Client: My target is the transcription antitermination protein NusB: MRKVGIKSRRKARQLALEVAYRLDLLSEEVNSTCQDVLSREECDNMCREFLTVIITSLEQHIDKIDELIKDSLVNWDFDRLSYIERAIMRIAVAELLGAADVPYKVTLSEAVELAKTYSTPSAAAFINGILDNIVEKLGIKKE

The starting binder is this nanobody: DVQLQASGGGSVQAGGSLRLSCVASQNVSSFADMGWYRQVPGSQRERVALIVINRPVYAGSVEGRFTISRDNAKNSIYLQMNNLKPEDSAVYYCRAEKSREYWGQGTQVTVSS

Where does it sit?

Consultant: On a mostly helical site, where NusB's Leu17, Tyr21, Leu25, Leu26, Ile84 and Tyr118 offer hydrophobic surface and Glu18, Arg22, Glu28, Arg40 and Glu41 supply charge. The nanobody leans mainly on CDR2; its numbering here is sequential, not an antibody scheme. All structures and binding effects we discuss are computed, not measured.

Client: What does S30P+N54R+V57T+K98Y do?

Consultant: Binder Ser30 grazes target Thr117 and Tyr118, and Asn54 grazes Tyr118. Binder Val57 rests on target Arg22, and Lys98 on Tyr118 and Ser119. The variant is predicted to bind much more weakly. It has no reliable pose, so contacts cannot explain why.

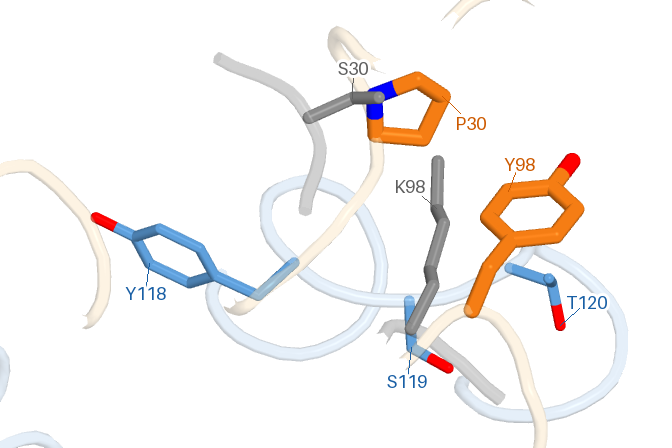
K98Y and S30P near target Tyr118 and Ser119, with old side chains gray, new ones orange and target residues blue. Only one of the repeated predictions is pictured each time, with dashes for its possible hydrogen bonds; some don't hold up in repeat predictions, and the text doesn't count them.

Client: And A32V+L50S+V52W+E97G?

Consultant: Binder Ala32 touches target Tyr21 and Ile84, and Val52 touches Tyr21 and Arg22. Binder Leu50 skims target Leu25 and Leu26, and Glu97 skims Tyr21 and Tyr83. This set is expected to hurt badly, and its placement is uncertain. Extra bulk might crowd the target's Tyr21.

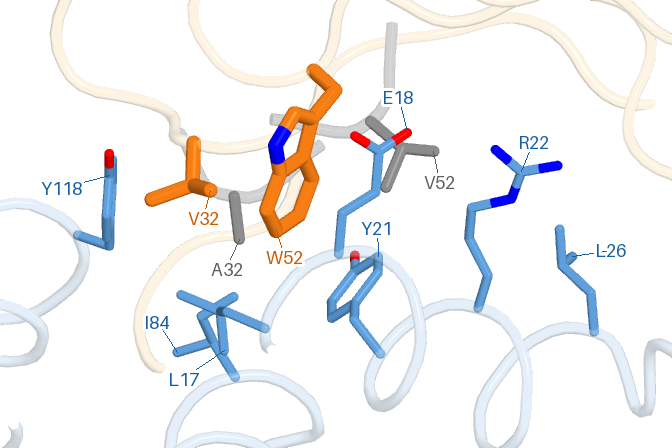
V52W and A32V near target Tyr21, Arg22 and Ile84.

Client: How about D33E+V52I+N54P+K98R?

Consultant: Binder Asp33 hydrogen-bonds to target Tyr21, which Val52 also touches, while binder Asn54 and Lys98 lie by target Tyr118. The combination is computed to be strongly unfavorable. Without a trustworthy structure, the cause stays open.

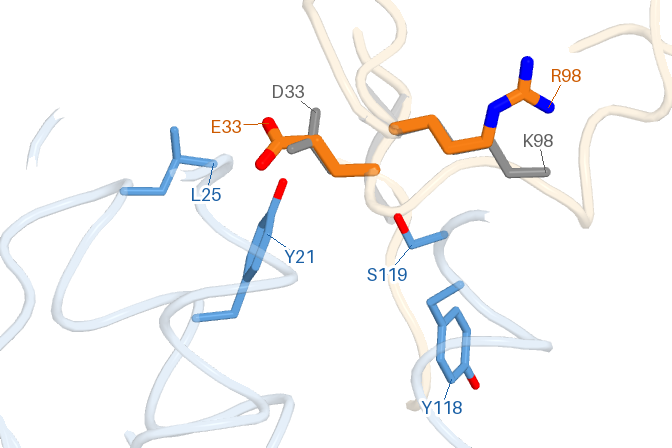
K98R and D33E, overlaid on the earlier pose, near target Tyr21 and Tyr118.

Client: What of S30G+A32F+V57Y+R95K?

Consultant: Binder Ala32 meets target Tyr21 and Ile84, and Val57 meets Arg22. Binder Ser30 and Arg95 only brush the target, around Tyr118 and Leu25 respectively. Prediction has this variant binding far more weakly, with no dependable pose. The new rings may not fit.

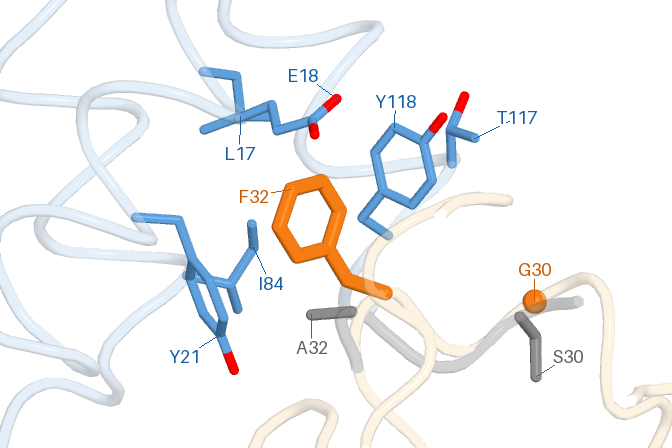
A32F and S30G near target Tyr21, Ile84 and Tyr118.

Client: And I53V+R95V?

Consultant: Binder Ile53 nestles against target Leu17, Glu18 and Tyr118, while Arg95 hardly reaches Leu25. The pair is expected to hurt greatly. No clear pose emerges, though shortening binder residue 53 could plausibly cost packing.

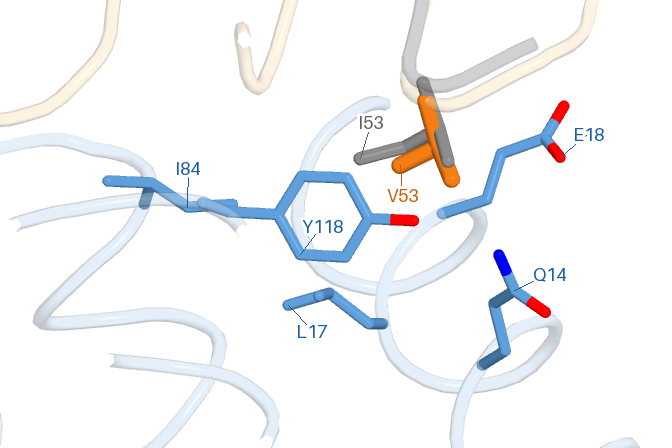
I53V near target Leu17, Glu18 and Tyr118.

Client: What about A32S+D33E+V52Q+R55S?

Consultant: Binder Ala32, Asp33 and Val52 all contact target Tyr21, and binder Arg55 forms a salt bridge with target Glu18. The result is computed to be very unfavorable, with the placement unresolved. Losing both hydrophobic surface and a charge pair may contribute.

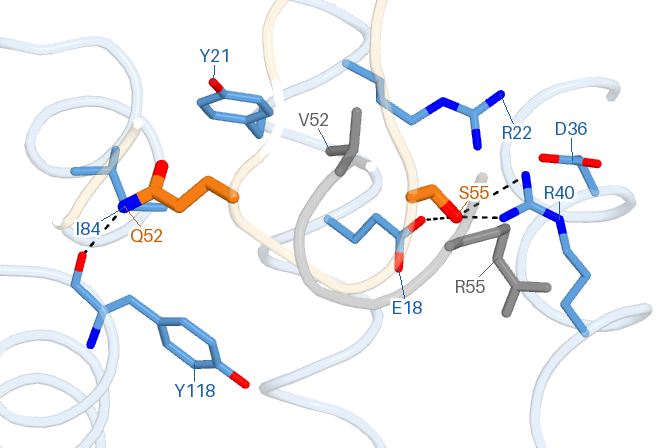
R55S and V52Q near target Glu18, Tyr21 and Arg22.

Client: And D33P+V52I?

Consultant: Binder Asp33 has its hydrogen bond to target Tyr21, and Val52 lies against Tyr21 and Arg22. This variant is predicted to bind much more weakly and cannot be placed reliably. Proline cannot make that side-chain bond and might distort CDR1, but its effect is not isolated.

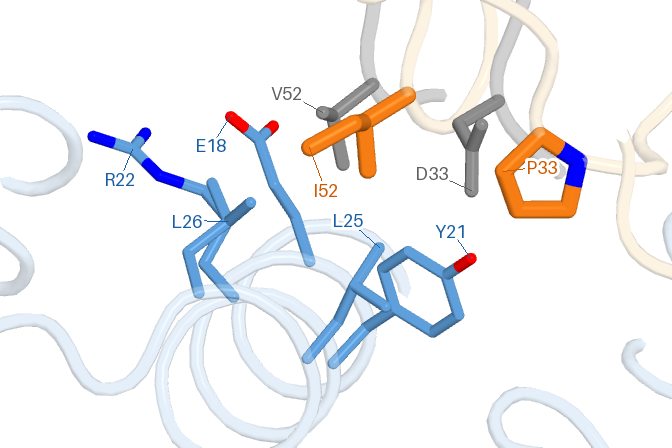
V52I and D33P near target Tyr21 and Arg22.

Client: What does D33E+R55K do?

Consultant: Binder Asp33 is again the partner of target Tyr21. Binder Arg55 contacts target Glu18, Val37 and Arg40, but its charge lies close to the positive Arg22 and Arg40. The pair is expected to help greatly, and this variant replaces the start as the parent sequence.

Binder Glu33 lacks the hydrogen bond but lies against target Tyr21 and Leu25. Binder Lys55 bridges to both target Glu18 and Glu41, without the close like charges. Elsewhere, binder Arg47 gains a salt bridge to target Glu28, and binder Glu97 now touches and hydrogen-bonds to Tyr21. Better charge matching is a likely reason, although neither mutation appears alone.

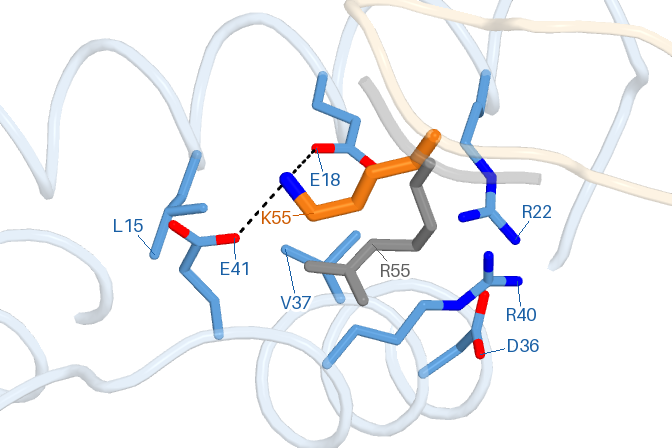
R55K near target Glu18, Arg22, Arg40 and Glu41.

Client: From there, what about E33D+M34V+K55R+V57I?

Consultant: Binder Glu33 covers target Tyr21 and Leu25, Lys55 pairs with Glu18 and Glu41, and Val57 meets Arg22. Binder Met34 has no consistent contact. These mutations are computed to be strongly unfavorable.

Binder Asp33 regains its hydrogen bond but leaves Leu25, and Arg55 keeps both bridges but again approaches the target's arginines. Binder Arg47 also loses its bridge. Repulsion and lost contacts may outweigh the restored bond.

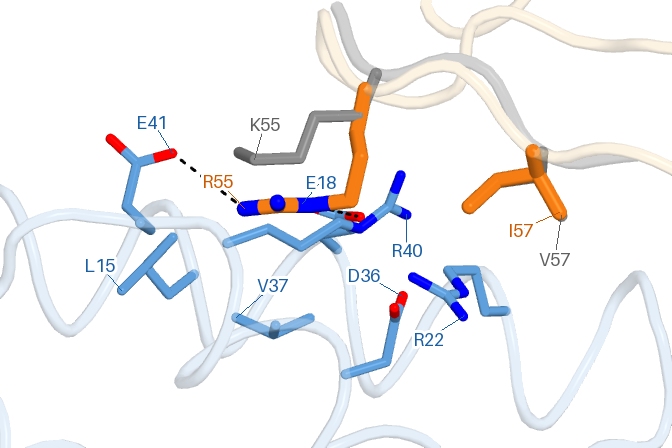
K55R and V57I near target Glu18, Arg22 and Arg40.

Client: And I53M alone?

Consultant: Binder Ile53 sits against target Leu17, Glu18 and Tyr118. The variant is predicted to bind more tightly and becomes the parent sequence. Methionine keeps those neighbors and adds target Tyr21, probably because its flexible, unbranched chain reaches farther. That seems to offset binder Ala32 losing target Tyr21 and Val52 losing Arg22.

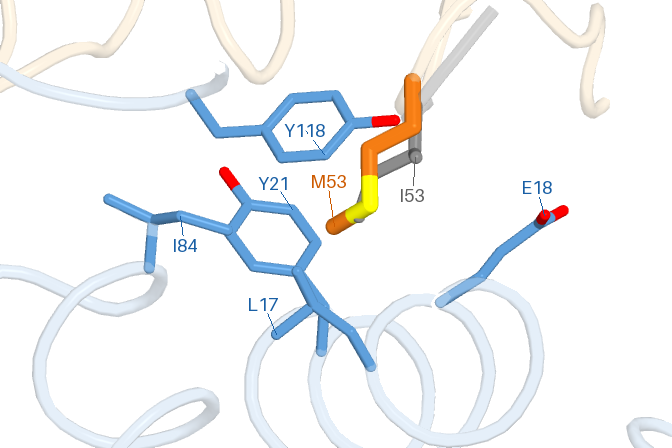
I53M near target Leu17, Tyr21 and Tyr118.

Client: How does A32H+E33M+V57I+R95P fare?

Consultant: Binder Ala32 now touches target Ile84, Glu33 touches Tyr21 and Leu25, and Val57 touches Arg22. Binder Arg95 grazes target Leu25 and Tyr83. The set is expected to help, and all four mutations enter the parent sequence.

Binder His32 contacts target Tyr21 and Ile84 and hydrogen-bonds to the backbone of Tyr118. Binder Met33 and Ile57 keep their predecessors' partners, while Pro95 makes no lasting contact. Binder Val52 regains target Arg22, and Glu97 and Glu101 reach target Leu25, though a bond to the target's Tyr83 backbone and a contact with its Ser119 disappear. Fuller coverage around Tyr21 and Leu25 may explain the gain, but no single mutation earns the credit.

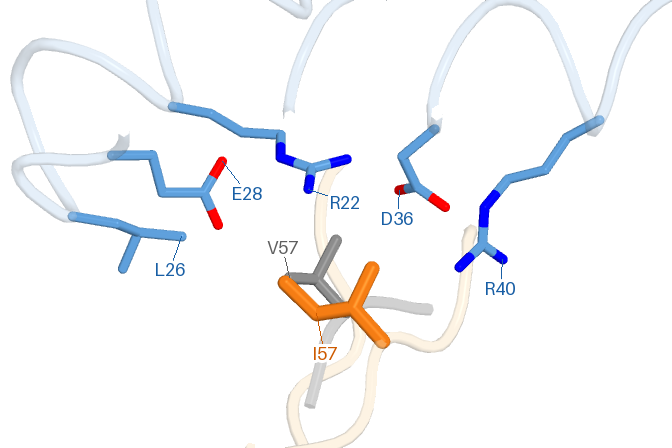
V57I near target Arg22, Leu26 and Arg40.

Client: What about L50I+M53L?

Consultant: Binder Leu50 rests on target Leu26, and Met53 now spans target Leu17, Glu18, Tyr21, Ile84 and Tyr118. The changes are computed to be highly unfavorable. Binder Ile50 retains Leu26, but Leu53 loses Leu17 and Tyr21, and binder Pro56 loses its backbone hydrogen bond to target Arg40. This suggests that position 53 needs reach as well as hydrophobicity.

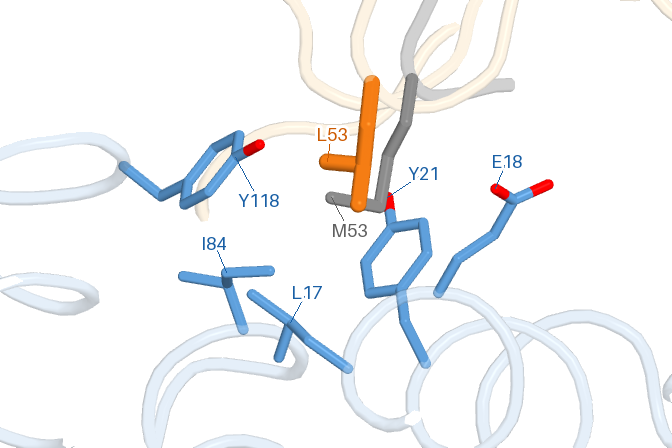
M53L near target Leu17, Tyr21 and Ile84.

Client: And H32I+K55H+P56S+I57H?

Consultant: Binder His32 bonds to the target's Tyr118 backbone, and Lys55 bridges to target Glu18 and Glu41. Binder Pro56 and Ile57 engage target Arg40 and Arg22 respectively. The variant is predicted to bind far more weakly.

The pose shifts. Binder Ile32 packs more widely but cannot make the hydrogen bond, His55 offers hydrogen bonds in place of salt bridges, and Arg47 loses its bridge to target Glu28. Weaker charge pairing is a plausible cause.

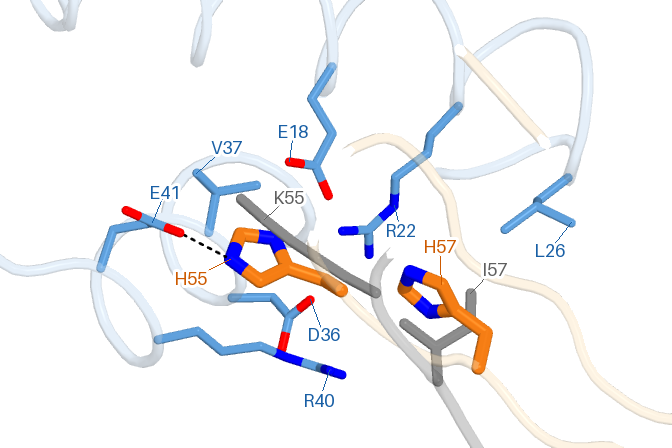
K55H and I57H near target Glu18, Arg22 and Glu41.

Client: What does H32R+M53S+I57S+E97T do?

Consultant: Binder His32 and Met53 both contact target Tyr21, Ile84 and Tyr118, and Ile57 contacts Arg22. Binder Glu97 bonds to target Tyr21 and touches Leu25 and Tyr83. Replacing them is expected to hurt severely.

The nanobody adopts a different pose, with its Arg32 and Ser53 at target Tyr118, Ser57 at target Arg40, and Thr97 touching Tyr21 without a bond. The small polar side chains probably cannot sustain the original packing.

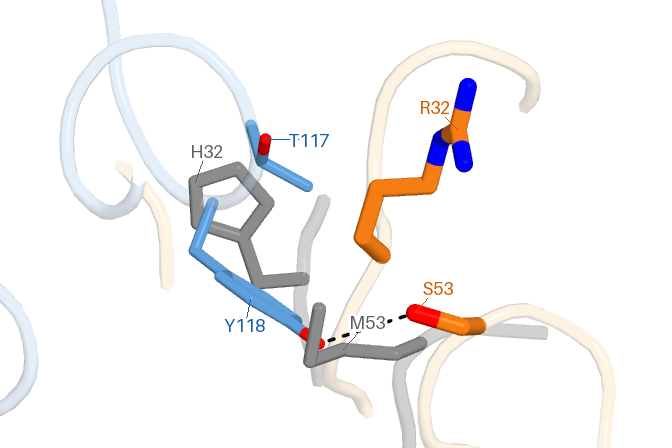
M53S and H32R near target Thr117 and Tyr118, with the old binder overlaid on the new pose.

Client: How about L50Q+E101D?

Consultant: Binder Leu50 and Glu101 lean on target Leu26 and Leu25 respectively. This pair is computed to be very unfavorable. Binder Gln50 still meets Leu26, but Asp101 has no stable contact and the pose moves. Binder His32 loses its hydrogen bond, Met33 loses target Leu25, and Met53 loses target Tyr21. Shorter or more polar chains may suit these leucines poorly.

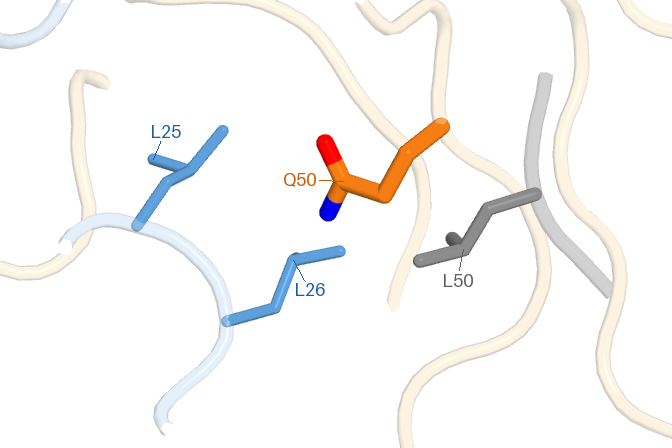
L50Q near target Leu25 and Leu26.

Client: And P56D?

Consultant: Binder Pro56 hydrogen-bonds to target Arg40 through its backbone. Predicted binding is about unchanged, so the parent sequence keeps proline. Aspartate makes the same bond, presumably because it does not depend on the side chain.

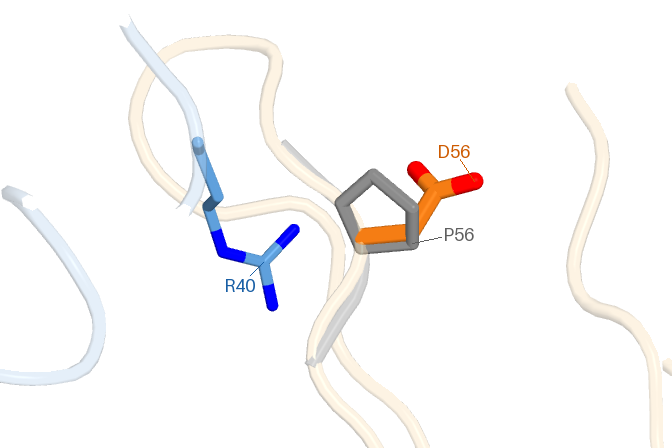
P56D near target Arg40.

Client: Which design comes out best?

Consultant: The one carrying A32H+D33M+I53M+R55K+V57I+R95P relative to the start. It is predicted to bind much more tightly, with a confidently modelled interface: DVQLQASGGGSVQAGGSLRLSCVASQNVSSFHMMGWYRQVPGSQRERVALIVMNKPIYAGSVEGRFTISRDNAKNSIYLQMNNLKPEDSAVYYCPAEKSREYWGQGTQVTVSS

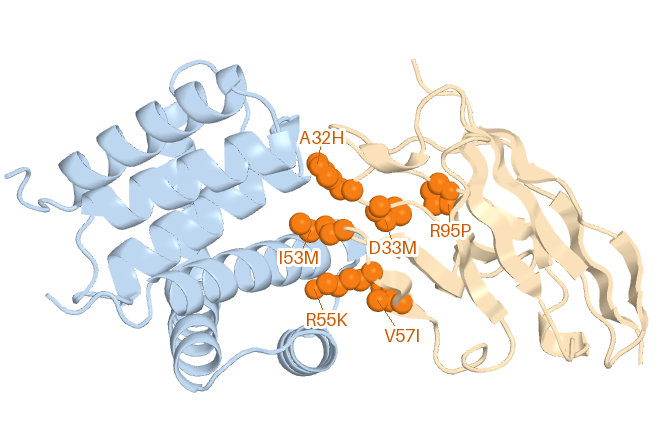
The final complex, with the target pale blue, the binder pale orange and side chains that differ from the start as orange spheres.

Client: So what does NusB want from a binder?

Consultant: The predictions favor surrounding target Tyr21 with the binder's His32, Met33, Val52, Met53 and Glu97, with hydrogen bonds from His32 and Glu97. A long, flexible hydrophobic chain at 53 has the clearest support, since that mutation is isolated.

They also favor binder Lys55 between target Glu18 and Glu41, and binder Arg47 opposite target Glu28. Binder Leu50, Ile57 and Glu101 supply packing against target Leu26, Arg22 and Leu25 respectively, while binder position 56 accepts proline or aspartate.

The cautions come from combined mutations and are less certain. In the binder, the predictions lean against shorter or branched chains at 53, arginine or histidine at 55, polar residues at 50, and replacing Val52.